# Mutations at the interface of a minibinder and a DUF3467 protein

The target was a DUF3467 domain-containing protein from Chlorobiaceae.

Target sequence: MQTIYTDGIANITLIDGIIRLDLVNITQVEQEKANIRPVAALALSVPALLRTHEQLSQAINKMVEDGILKKNDPANAVTDGATQPG

Starting minibinder: SSAMELAREFYKRAKSMSHEEAVKELEKLAEEIMKMGGENLFIVILLTLGLVAEFGKPAEITFTSGGIEPRITVDKSALPYFKDELKELEQ

A model of the two together, with the target as the first chain:
């Protein structure tokens, strides 16, 4: 098993039925310039993308529930997404 | 969600825009949607697909999120794979 660290996604291409995610790292840090460098690319099927999206959304919701991450709502009102036990 | 509500409102307005204006407006909205939470990247992708569906040509947007300038490039070949998700956008 290989671990890859990434700072984020720079390019997302949905062409010819293939989803490609270009992962990058921020390599700056000389003289206050931010540079990025590619580190990997992921090619995903649509079902895999949708499963990954669901899994990540659930992880984020758990972090909010646990108090690790603050929930934002720019529509200025608490929605039905308010965190509740159980 | 609030991000999805903003997306639906934008998609409705985009039907009255030119392709170029819709892309520029989406680039601004994408930054707003991403500030609501990084998990909303899928909604930004879905909106970009929506513009391809509406205008019948490839779409490319660039925006700033988390110190990175993501670029999303989609064409019409992706549309059949997201039919159900695009219906959510039209609600």

Every structure and binding outcome here was predicted, and nothing was measured.

## Helix 3 and the neighboring strand

The first mutant combined F42Y, E69L and I72T. In the starting binder, F42 of helix 3 rested against target L50 and H53, loop residue E69 grazed target A10, and I72 of strand 2 lay against target I12. The predicted interface was worse than that of the starting design, which remained the current lead. The mutant could not be placed reliably on the target. Adding a hydroxyl at both 42 and 72 may have weakened largely nonpolar contacts, but the three effects could not be separated.

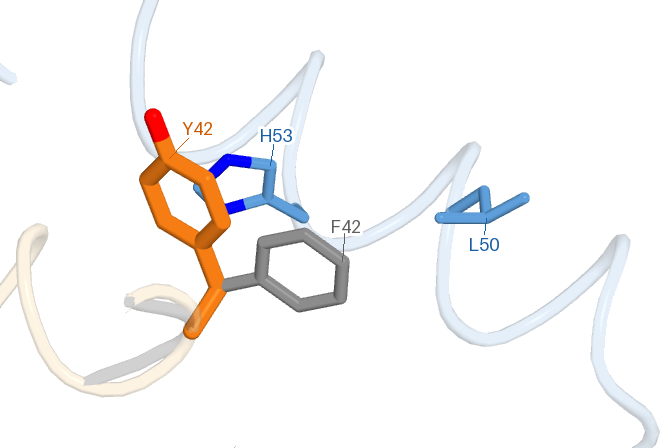
F42Y overlaid on the earlier pose, with the old side chain in gray, the new one in orange, and target L50 and H53 in blue. In every panel, a dashed line is a polar contact in that particular model; the description keeps to bonds found in a majority of the models.

Next came L41I, I45D and Y81R. On binder helix 3, L41 touched target I12, and I45 touched target I12 and L14, while Y81 on binder helix 4 met target V46. Relative to the current lead, this was predicted to be a far poorer binder. No dependable pose emerged. Two mutations put charges opposite hydrocarbon side chains, which cannot replace the water a charge loses on burial, and that was a plausible cause.

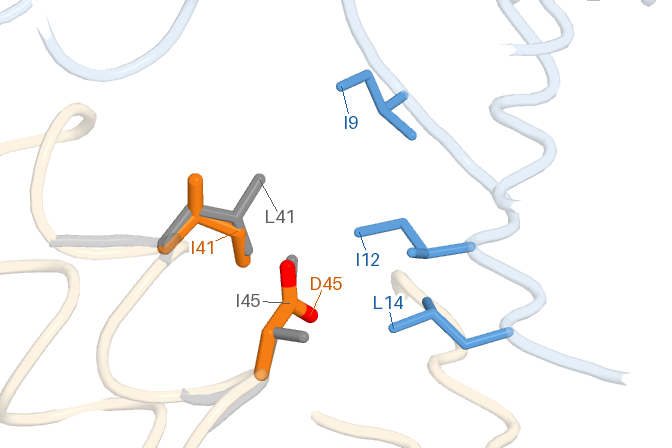
L41I and I45D overlaid on the earlier pose, beside target I9, I12 and L14.

I68K, P70F and I72M altered binder strand 2 and the loop entering it. I68 had leaned on target I26, P70 had brushed target I9 and A10, and I72 had contacted target I12. Against the current lead, predicted binding was weaker. The pose was too uncertain to show new contacts. Lysine may have suited a nonpolar neighbor poorly, or losing proline may have loosened the approach to the strand.

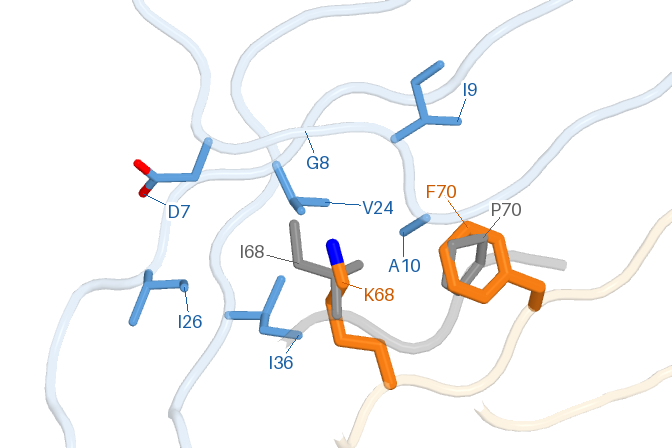
I68K and P70F, with nearby target residues including I9, A10 and I26.

## The loop before helix 3 and position 72

The next mutant carried M36Q, E39L and F55R. Binder M36, in helix 2, only skimmed target P74, loop residue E39 skimmed target I60, and F55 in helix 3 had no lasting target contact. In the model, these mutations appeared to leave the design better at binding, and it became the current lead.

The pose shifted, with L39 settling against target H53, while Q36 and R55 made no consistent contact. Binder F42 gained target L49, P58 reached target I15, and D75 hydrogen-bonded to the backbone of target D16. Binder L41 lost target I12, and I45 lost target I12 and L14. Leucine probably suited the partly nonpolar target helix better than glutamate, although the other mutations could have helped indirectly.

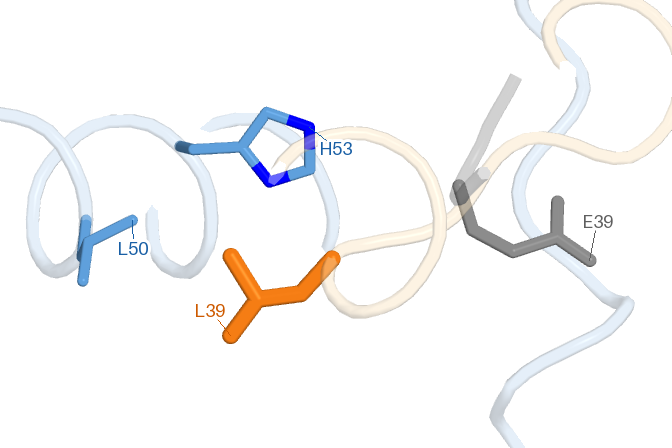
E39L near target L50 and H53, with the old binder overlaid on the new pose.

G66D, I72W and K87E were then made in this lead. Binder loop residue G66 lightly touched target I26, I72 still met target I12, and K87 in helix 4 had no regular partner on the target. When this mutant was modeled, the complex was greatly destabilized. With no trustworthy pose, the cause was unclear. Glycine permits backbone angles that most residues resist, and tryptophan needs more room than isoleucine, so either change might have required local adjustment.

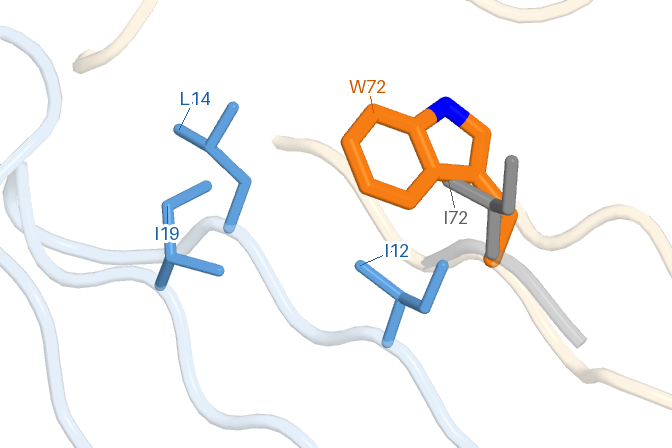
I72W beside target I12, L14 and I19.

Another mutant paired S1M with I72W. S1, at the binder's amino terminus, had no persistent target contact, whereas I72 sat against target I12. The computed interface was much worse than that of the current lead, and the binder's placement was unresolved. Because position 1 lay outside the interface, the likelier explanation was that this particular lead accommodated tryptophan poorly.

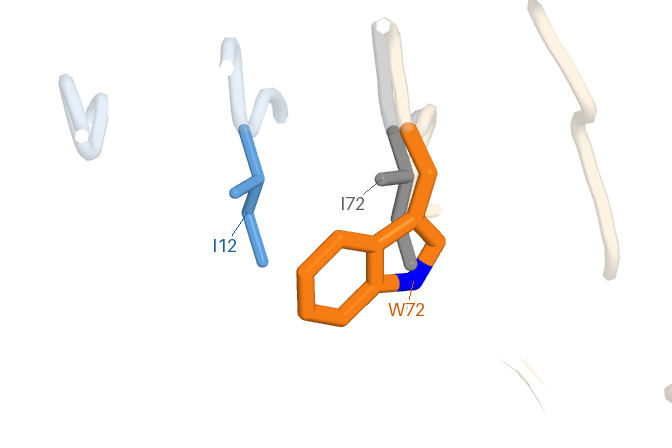
I72W beside target I12.

I72W was also combined with S77D. Binder I72 contacted target I12, while loop residue S77 lay against target D16 and hydrogen-bonded to the backbone of target D16 and G17. Relative to the current lead, the pair made a much poorer binder in the prediction. No reliable contacts could be read. Three large losses now shared I72W, so this one said little about aspartate at 77.

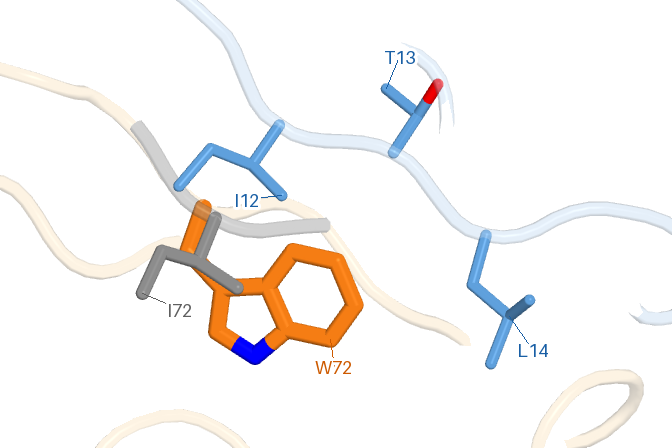
I72W with target I12, T13 and L14.

G38E and T48L followed. Binder G38, in the loop before helix 3, grazed target H53, and T48 within that helix had no stable target contact. Compared with the current lead, binding was predicted to be stronger, and both mutations were kept. Neither new side chain engaged the target steadily, so the contacts did not explain the gain. Leucine favors helices more than threonine does and may have steadied the binder itself.

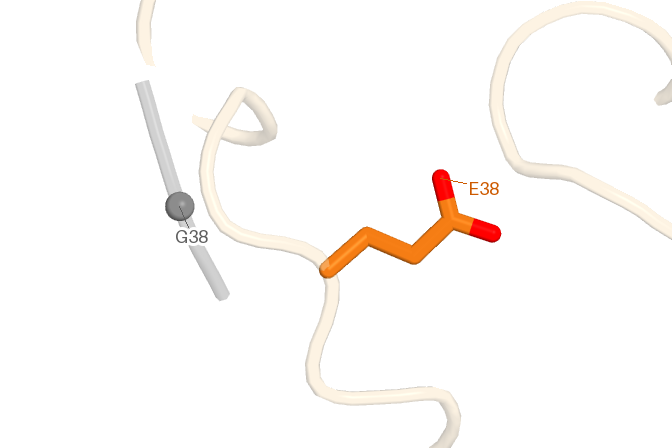
G38E with the old binder overlaid on the new pose and no target residue near enough to draw.

The next set was L41K, S65A and I72W. Neither L41 in binder helix 3 nor loop residue S65 held a target contact at this stage, and I72 remained against target I12. In the model, the set appeared to improve binding, and all three mutations passed into the current lead.

W72 rested on target I12, while K41 and A65 found no steady partners. Binder L39 gained target I60, I68 moved from target I26 to A10, and the R71 backbone exchanged a hydrogen bond with target A10 for one to target N11. Tryptophan had previously accompanied large losses, so its effect seemed to depend on the surrounding sequence. The recently acquired E38 and L48, or the accompanying K41 and A65, may have helped accommodate it.

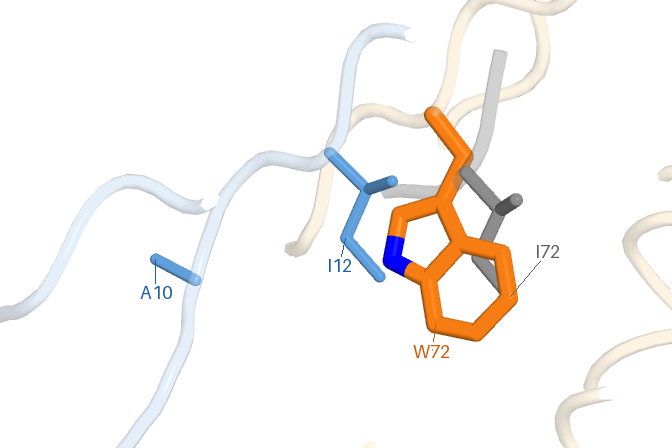
I72W beside target A10 and I12.

## Contacts with the target's helix and strand

L39Q, R71F, W72Q and S77R changed four contacting residues. Binder L39 lay against target S57 and I60, with its backbone hydrogen-bonded to target H53. The R71 backbone bonded to target N11 and I12, W72 covered target I12, and S77 bonded to target D16 and G17. Modeling this mutant destabilized the complex severely and gave no credible pose. Polar glutamines at 39 and 72 may have sacrificed hydrophobic packing on both the target's helix and its strand.

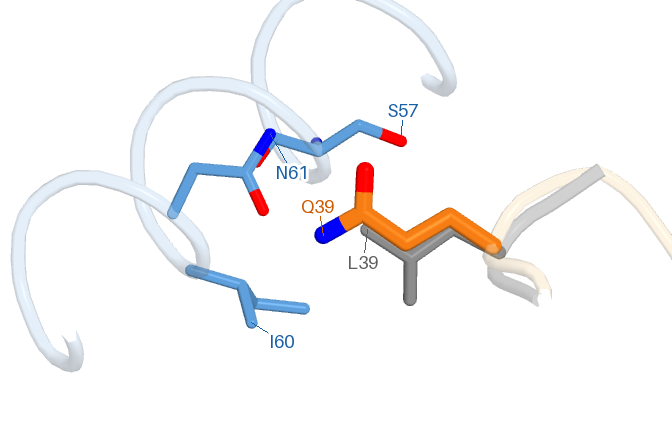
L39Q overlaid on the earlier pose, near target S57, I60 and N61.

L39V, N40L, L46P and R71V came next. Binder L39 met target H53, S57 and I60, and R71 met target N11 and I12. In binder helix 3, N40 brushed target H53, and L46 brushed target I12 and L49. The predicted interface was far worse than that of the current lead.

In a shifted pose, V39 touched only target H53, and L40 and P46 made no lasting contact. V71 paired its backbone with target A10 and I12. Binder I43 lost target H53, G67 lost its backbone bond to target A34, and I68 returned from target A10 to I26. Proline lacks the amide hydrogen that a helix needs, so it may have distorted helix 3, while the shorter valine at 39 probably covered less of the target.

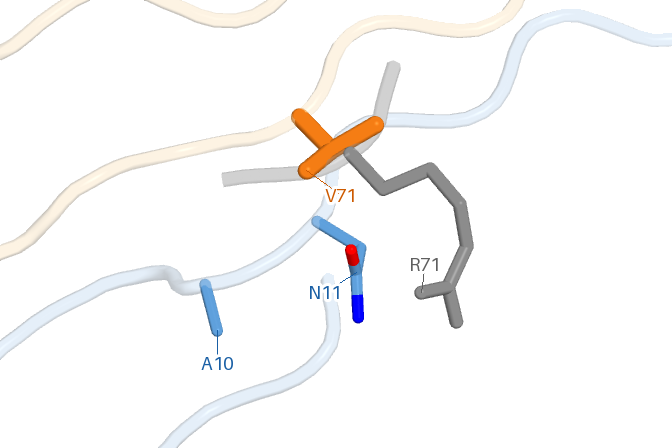
R71V beside target A10 and N11.

Another mutant carried N40H, W72Y, D75M and Y81V. Binder N40 skimmed target H53, W72 contacted target I12, and Y81 lay on target V46 and P47. Binder D75 paired its backbone with target L14, touched target I15, and hydrogen-bonded to the backbone of target D16 despite their like charges. Relative to the current lead, this was expected to be a far poorer binder. Its pose was undetermined. Any relief of repulsion at 75 may have been outweighed by losing the aspartate's hydrogen bond and shrinking two packing residues.

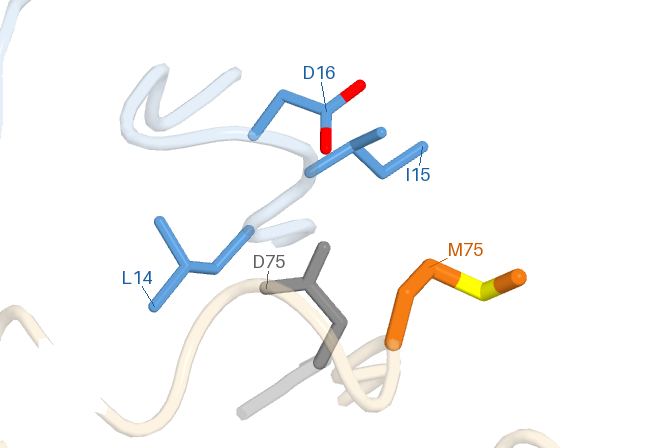
D75M beside target L14, I15 and D16.

L39D, L46Y and P58I were then combined. Binder L39 engaged target H53, S57 and I60, L46 lightly touched target I12 and L49, and loop residue P58 rested on target I15. Against the current lead, computed binding was much weaker, with no well-defined pose. Aspartate probably suited the surface around target I60 poorly, consistent with the earlier gain when glutamate at 39 became leucine. The other two mutations could also have disturbed the binder's fold.

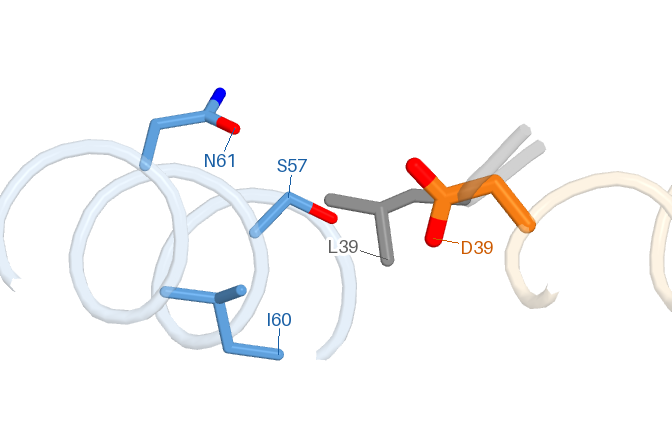
L39D overlaid on the earlier pose, near target S57, I60 and N61.

## The loops flanking the paired strand

N40D, S77D, K87E and E88K rearranged the binder's charges. N40 grazed target H53, S77 hydrogen-bonded to the backbone of target D16 and G17, and K87 and E88 in helix 4 had no sustained target contact. In the model, the mutant appeared better at binding, and it became the current lead.

The pose moved. D40 still only grazed target H53, and D77, E87 and K88 made no steady contact, so the serine's hydrogen bonds seemed dispensable. Binder I43 gained target L50, W72 gained target N11, Y81 traded target P47 for G17, and P58 lost target I15. This repacking may have produced the improvement, but no single mutation could be credited.

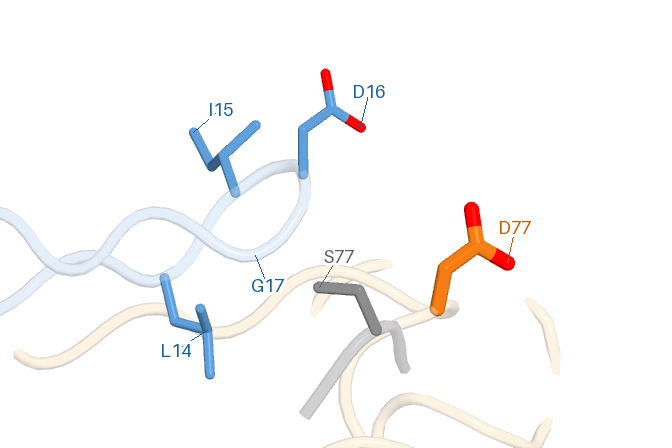
S77D with target L14, I15, D16 and G17.

E38I, P70Y, R71L and A78M followed. Binder E38 had no regular target partner, P70 brushed target A10 and N11, R71 bonded through its backbone to target N11 and I12, and A78 in helix 4 sat against target L14. When these mutations were modeled, the complex was strongly destabilized.

Y70 reached target A10, L71 kept the backbone bonds, and M78 still met target L14, while I38 found no partner. The pose shifted, however. Binder L39 lost its bond to target H53, I43 lost target L50, and I68 lost target A10. New contacts from binder F42, I68 and F82 to target L49, I36 and L50, respectively, apparently did not compensate. Extra bulk at 70 or 78 may have displaced the binder.

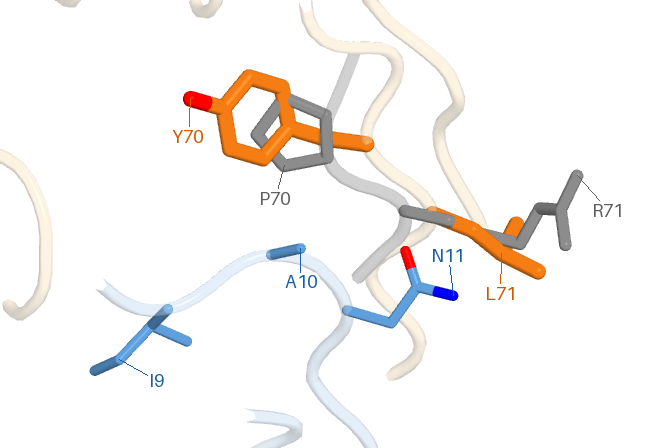
R71L and P70Y beside target I9, A10 and N11.

M17L, L39I, P70R and D75S all fell in binder loops. M17 had no consistent target contact, L39 engaged target H53, S57 and I60, P70 skimmed target A10 and N11, and D75 contacted target L14, I15 and D16. The predicted interface was worse than that of the current lead.

I39 touched target H53, L56, S57 and I60, but lacked the backbone bond to target H53. R70 hydrogen-bonded to the backbone of target I9 and lay on target A10, and binder I68 gained target I26 and I36. S75 kept target L14 and I15 but lost both the bond to target D16 and the like-charge pairing, while L17 remained unengaged. The lost hydrogen bonds may have mattered more than the added contacts.

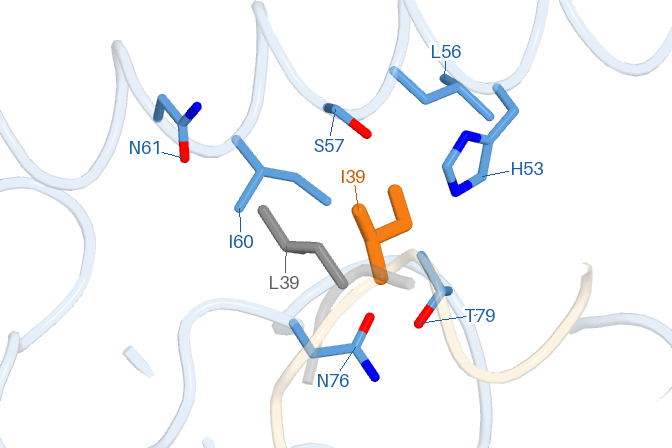
L39I with nearby target residues including H53, L56, S57 and I60.

## The whole interface

The best design was the lead that acquired N40D, S77D, K87E and E88K, on top of M36Q, E39L, F55R, G38E, T48L, L41K, S65A and I72W. Its interface was modeled with confidence, and it was predicted to bind far better than the starting design.

Final minibinder: SSAMELAREFYKRAKSMSHEEAVKELEKLAEEIMKQGELDKFIVILLLLGLVAERGKPAEITFTAGGIEPRWTVDKDALPYFKDELEKLEQ

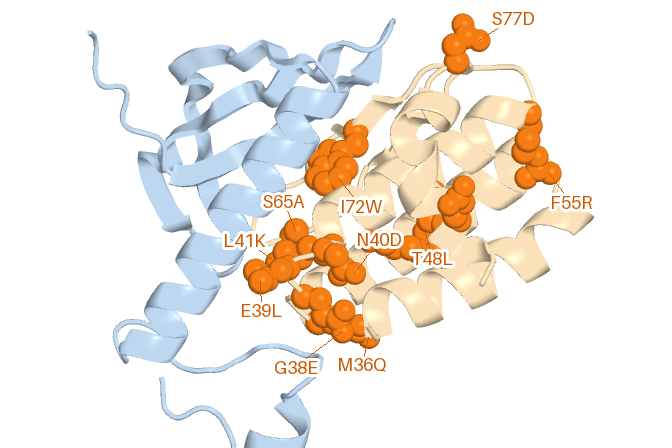
The final complex, with the target in pale blue, the binder in pale orange, and side chains that differ from the start as orange spheres.

The predictions favored a binder that paired its backbone with the target's strands and surrounded that pairing with nonpolar side chains. Binder R71, T73 and D75 made backbone bonds along target N11, I12 and L14, and G67 paired with target A34. Hydrophobic I68 covered target A10 and A34, and W72 covered target N11 and I12, although tryptophan was favored only in some sequence backgrounds. Binder V74, the small A78 and the aromatic F82 gathered around target L14, while Y81 and F82 covered target V46. Against the target's helix, the favored residues were leucine at binder position 39, reaching target S57 and I60, and isoleucine at 43, meeting target L49, L50 and H53. Aspartate at binder position 75 kept a hydrogen bond to target D16 despite the shared charge.

The predictions disfavored mutants with polar or shorter residues at binder position 39, polar residues at 72, charges at 45 or 81, proline within helix 3, or added bulk at 70 and 78. Because every mutant carried several mutations, these were trends across combinations. The new charges that were kept all lay at positions with little or no target contact.